Student: The binder covers a helical stretch, neighboring loops and a bit of strand on the molybdopterin synthase sulfur carrier subunit from Bacteroidota.

The target is: MEINLLAFGQITEITGKSAWKMVEIKDSNELIKNLEEQFPALVKMKYSIAVNKKVIQENTIINERDTIALLPPFSGG

The starting antibody Fv is: VH: EVQLQQSGPELVKPGASVKMSCKASGYYFTYRFMHWVKQKPGQGLEWIGYIDLKSGETKYNEKFKGKATLTSDKSSSTAYMELSSLTSEDSAVYYCARLVRDGYWGQGTLVTVSA VL: DIVMTQSPATLSVTPGDRVSLSCRASQSIGEMLHWYRQKSHESPRLLIKYASTLESGIPSRFSGSGSGSDFTLSINSVEPEDVGVYYCQNLYYVLLTFGSGTKLEIK

How are changes judged?

Tutor: All structures and outcomes are computed, with none measured experimentally. Each round is compared with the template, the best design so far. Numbering is sequential along each chain, and residues not marked heavy or light are the target's.

Student: What comes of light G to R at position 30 and Y to I at position 93?

Tutor: Predicted affinity rises, making this the template. Light R30 reaches just to I14, where glycine had no contact. Light I93 gives up tyrosine's contacts with T15 and F39, and light E31 loses its salt bridge to K44, so the contacts hardly explain the gain.

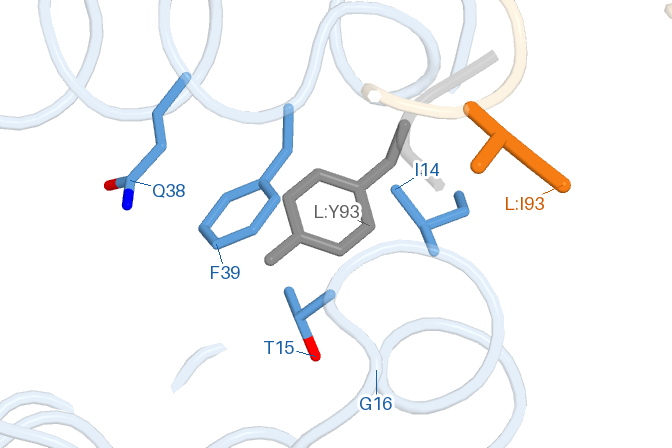
Light Y to I at position 93 near target T15 and F39, with the old side chain gray, the new orange and target residues blue. The close-ups each come from a single predicted structure, whose polar contacts are dashed; some don't hold up in repeat predictions, and the text doesn't count them.

Student: And heavy E to W at position 57, with light E to W at position 31?

Tutor: The modelled interface deteriorates. Heavy 57 trades a faint contact with Q38 for one with K17. Light W31 still meets K44, but light M32 and light Y50 leave it, and heavy R98 loses its bridge to E37. Removing an acid beside K44 may contribute.

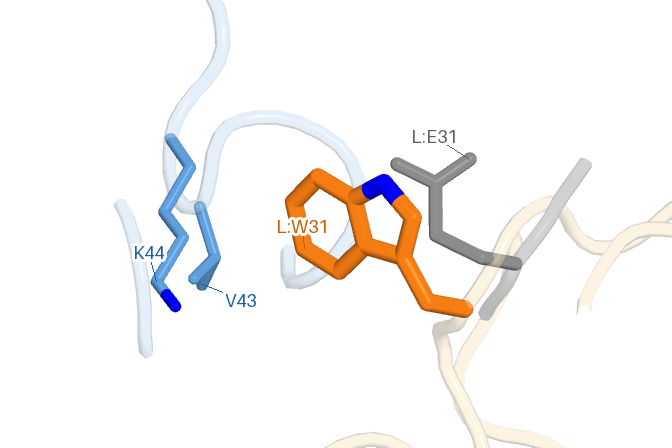
Light E to W at position 31, beside target V43 and K44.

Student: Next, heavy R to K at position 32, with light M to S at position 32 and L to Q at position 91?

Tutor: They are predicted to diminish binding. Heavy K32 loses arginine's hydrogen bond to the V23 backbone and its contact with N34. Light S32 only grazes A41, where methionine lay against P40, A41 and K44. Light Q91 stays marginal. Shorter reach at both positions 32 is a plausible cause.

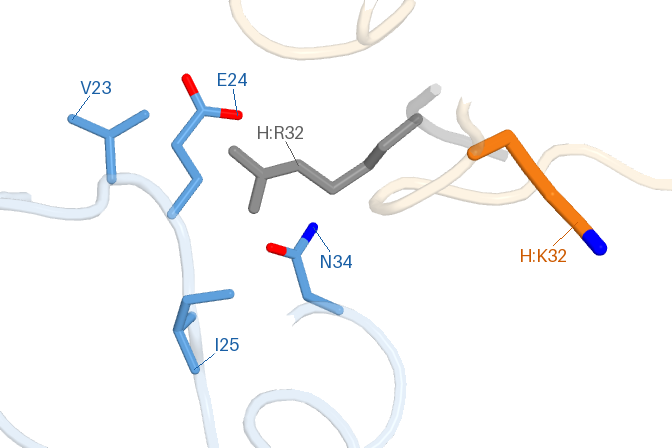
Heavy R to K at position 32, near target V23 and N34.

Student: What about heavy D to N at position 52, with light T to E at position 53 and L to M at position 91?

Tutor: The modelled interface improves, and all three enter the template. Light 53 goes from no contact to a salt bridge with K44, a likely contributor. Heavy N52 now brushes N34, while light M91, like leucine, skims P40 and A41.

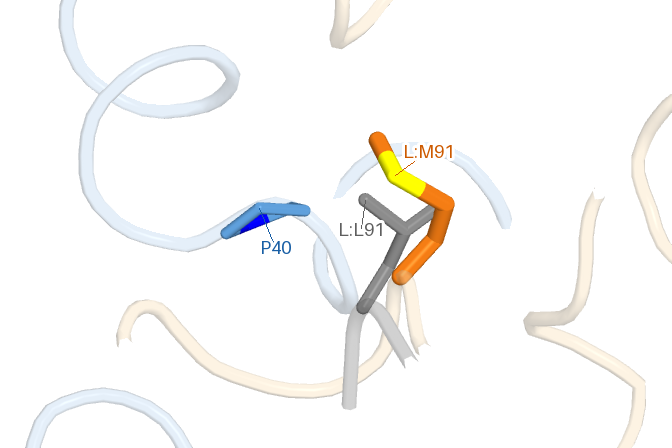
Light L to M at position 91, beside target P40.

Student: Suppose heavy Y to W at position 50 and N to T at position 52?

Tutor: Predicted affinity falls sharply. Heavy W50 presses closer to Q38 than tyrosine does, but heavy T52 loses N34 and light V94 leaves P40. The bulkier ring may fit poorly.

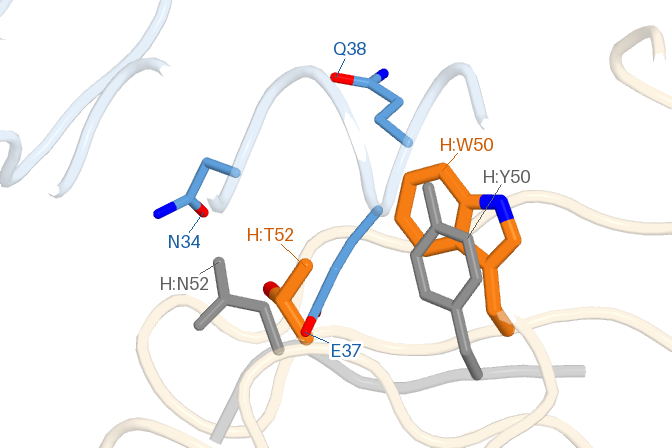
Heavy Y to W at position 50 and N to T at position 52, near target N34 and Q38.

Student: How about Y to K at both heavy position 31 and, from M, light position 91: that is, heavy Y to K at position 31 and light M to K at position 91?

Tutor: The pair is predicted to diminish binding greatly. Heavy 31 loosens on E37. Light K91 moves onto P40 and gains a backbone hydrogen bond with A41, but a charge may sit badly beside these nonpolar residues. Salt bridges form elsewhere, while heavy R101 loses its bridge to E36.

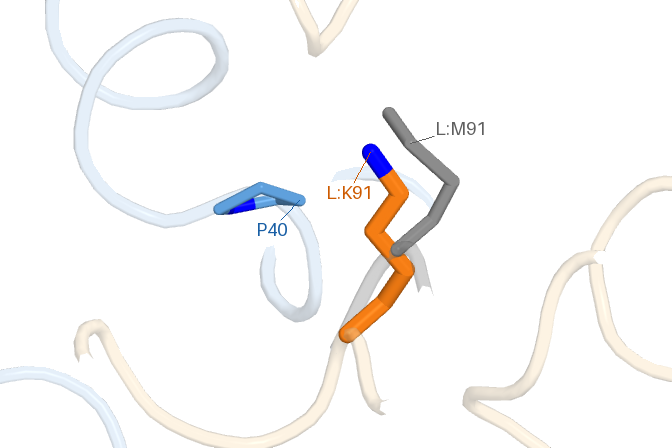
Light M to K at position 91, beside target P40.

Student: And heavy F to L at position 33, with light Y to R at position 92?

Tutor: The modelled interface deteriorates badly. Heavy L33 keeps E37 and Q38 and adds a backbone hydrogen bond, but loses N34. Light R92 only brushes A41, where tyrosine rested. Both rings may supply a close fit that their replacements lack.

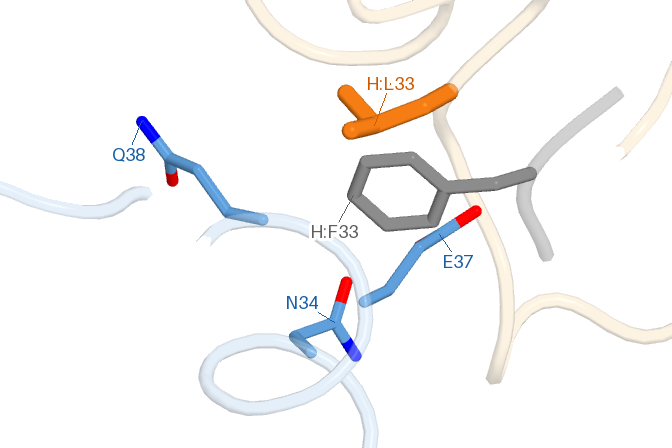
Heavy F to L at position 33, near target N34, E37 and Q38.

Student: What of heavy Y to S at position 31, L to P at position 53 and S to T at position 55?

Tutor: These are predicted to boost binding and join the template. Heavy T55 settles against V23 and E24, which serine only grazed, perhaps through its added methyl. Heavy S31 loosens on E37, and heavy 53 stays off the target.

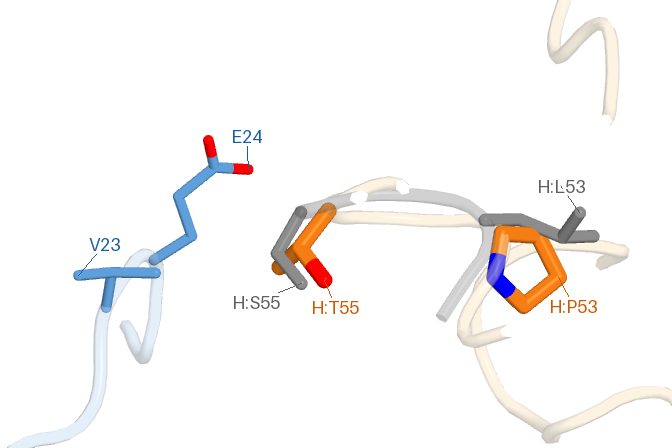
Heavy S to T at position 55 and L to P at position 53, near target V23 and E24.

Student: Then heavy K to R at position 54 and V to I at position 100, with light M to L at position 91?

Tutor: Predicted affinity falls. Heavy R54 hydrogen-bonds to the V23 and E24 backbone but lacks lysine's salt bridge to E30. Heavy I100 keeps P40 and loses E37, as light L91 holds P40. Heavy R32 also loses its E37 bridge, so weaker charge pairing may be responsible.

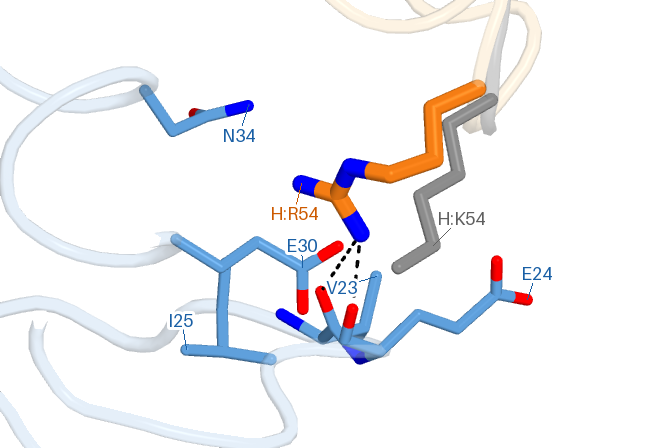
Heavy K to R at position 54, near target V23, E24 and E30.

Student: What happens with heavy N to Y at position 52 and T to Q at position 55, plus light Y to S at position 92?

Tutor: There is a steep fall in predicted affinity. Heavy Y52 gains a hydrogen bond to N34, but heavy Q55 loses E24, and light S92 retains little contact with A41. The lost packing may outweigh the new bond.

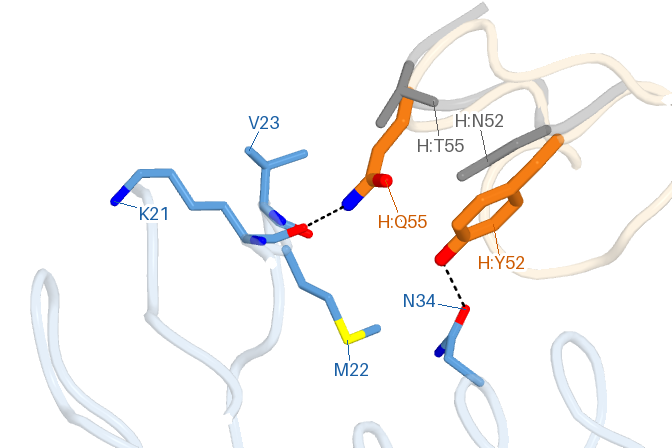
Heavy T to Q at position 55 and N to Y at position 52 near target V23 and N34, with the old binder overlaid on the new pose.

Student: And light L to V at position 33 and L to P at position 95?

Tutor: The modelled interface improves, so both are carried forward. Neither position touches the target before or after. Light R30 gains a hydrogen bond to the V43 backbone and light M32 meets V43, suggesting an indirect effect on loop shape.

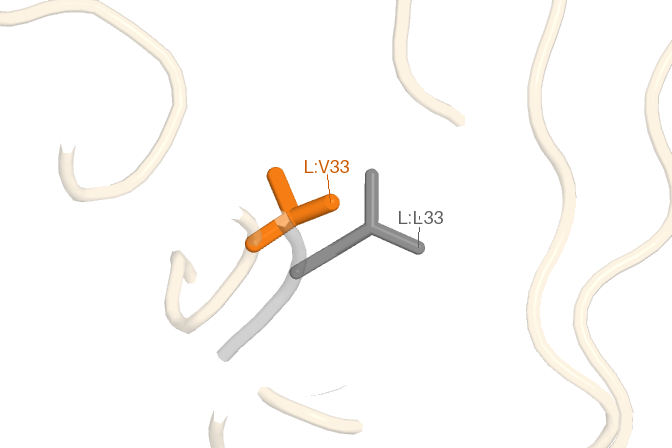
Light L to V at position 33, with no target residue close enough to draw.

Student: How do heavy Y to F at position 50 and T to Y at position 55 fare, with light Y to F at position 92?

Tutor: They are predicted to diminish binding markedly. Heavy F50 closes on Q38, heavy Y55 adds a hydrogen bond to the V23 backbone, and light F92 keeps tyrosine's A41 contacts. Heavy F33 loses N34, but the contacts otherwise leave this drop unexplained.

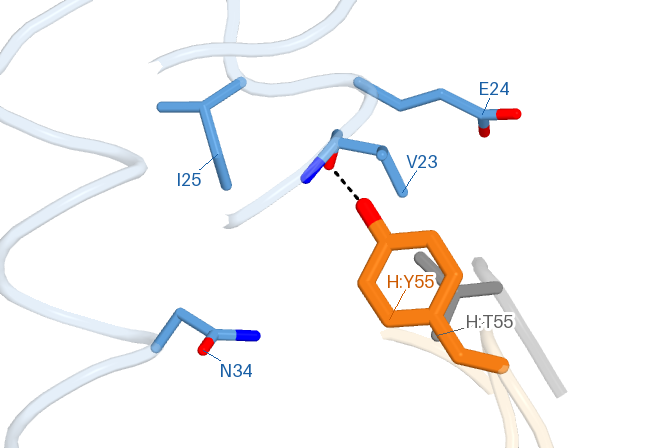
Heavy T to Y at position 55, beside target V23 and E24.

Student: What about light E to T at position 53 and M to L at position 91?

Tutor: Predicted affinity falls a long way. Both restore starting residues. Light T53 loses the K44 salt bridge, while light 91 keeps its faint contacts, and light R30 and light M32 let go of V43. This points toward the acid, without isolating it.

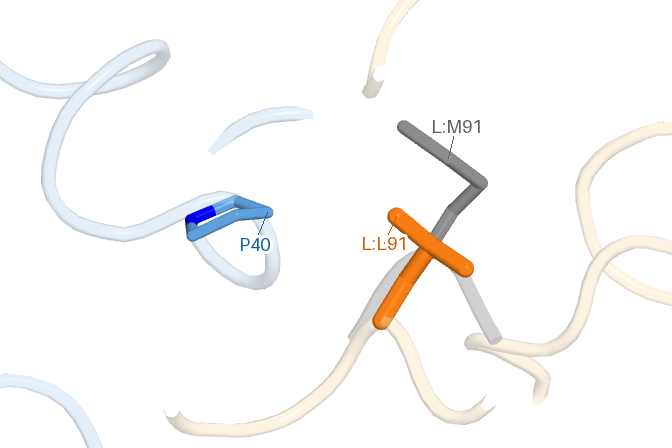
Light M to L at position 91, next to target P40.

Student: And light V to A at position 94 and L to Y at position 96?

Tutor: Predicted affinity is essentially unchanged, so the template stays. Light 94 remains off the target. Light Y96 fits closer to P40 than leucine, perhaps offsetting light R30's lost hydrogen bonds to the A41 and V43 backbone.

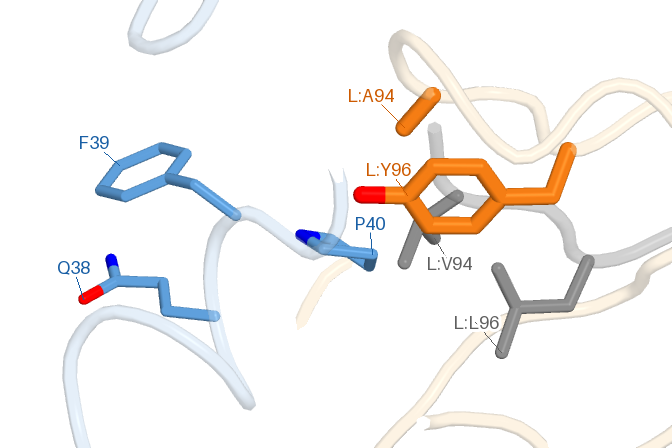
Light L to Y at position 96 and V to A at position 94, near target P40.

Student: What follows heavy Y to T at position 28 and M to I at position 34, with light M to F at position 91?

Tutor: The modelled interface deteriorates. Neither heavy position contacts the target before or after, and light F91 still only skims P40 and A41. Light R30 and light M32 lose V43, and light Y92 loses its backbone bond to A41, so the light loops may have shifted.

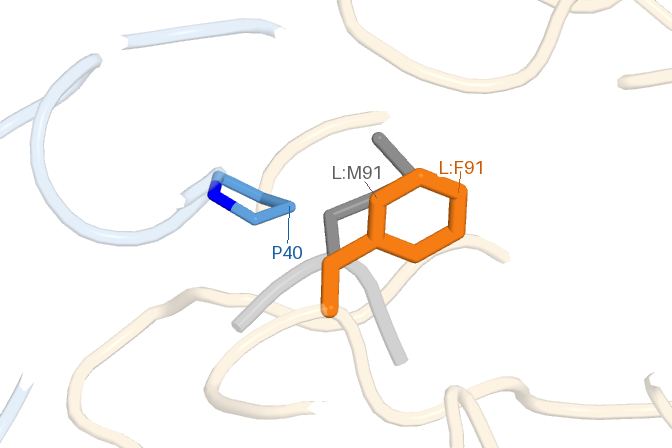
Light M to F at position 91, beside target P40.

Student: Which design is best overall?

Tutor: The template from the round that introduces light V33 and light P95. Its modelled interface is confident and greatly improved over the start.

Its sequence is: VH: EVQLQQSGPELVKPGASVKMSCKASGYYFTSRFMHWVKQKPGQGLEWIGYINPKTGETKYNEKFKGKATLTSDKSSSTAYMELSSLTSEDSAVYYCARLVRDGYWGQGTLVTVSA VL: DIVMTQSPATLSVTPGDRVSLSCRASQSIREMVHWYRQKSHESPRLLIKYASELESGIPSRFSGSGSGSDFTLSINSVEPEDVGVYYCQNMYIVPLTFGSGTKLEIK

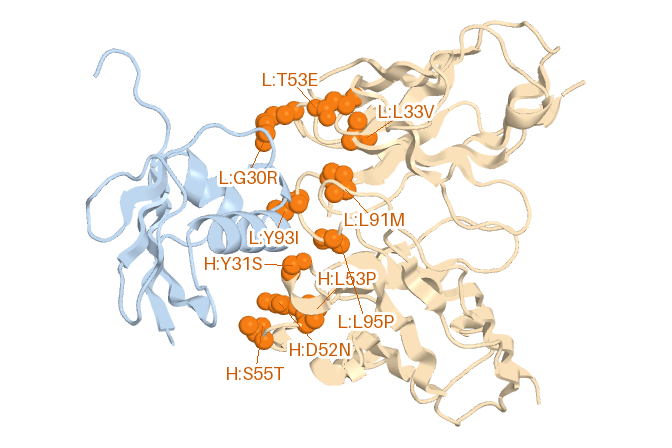
The final complex, with the target pale blue, the binder pale orange and side chains differing from the start as orange spheres.

Student: So what does this target want?

Tutor: The predictions favor complementary charges: heavy K54 for E30, heavy R32 for E37, heavy R101 for E36 and light E53 for K44. They favor rings at heavy F33 against N34, E37 and Q38, light Y92 against A41, and light Y50, alongside light M32, against V43 and K44. Compact heavy T55 suits V23 and E24, heavy V100 suits E36 and E37, and light R30 supplies hydrogen bonds to the A41 and V43 backbone.

Changes always come in groups, so individual credit is uncertain. Still, the predictions argue against larger residues at heavy 55, replacing heavy Y50, light M91 or light Y92, and removing acids near K44.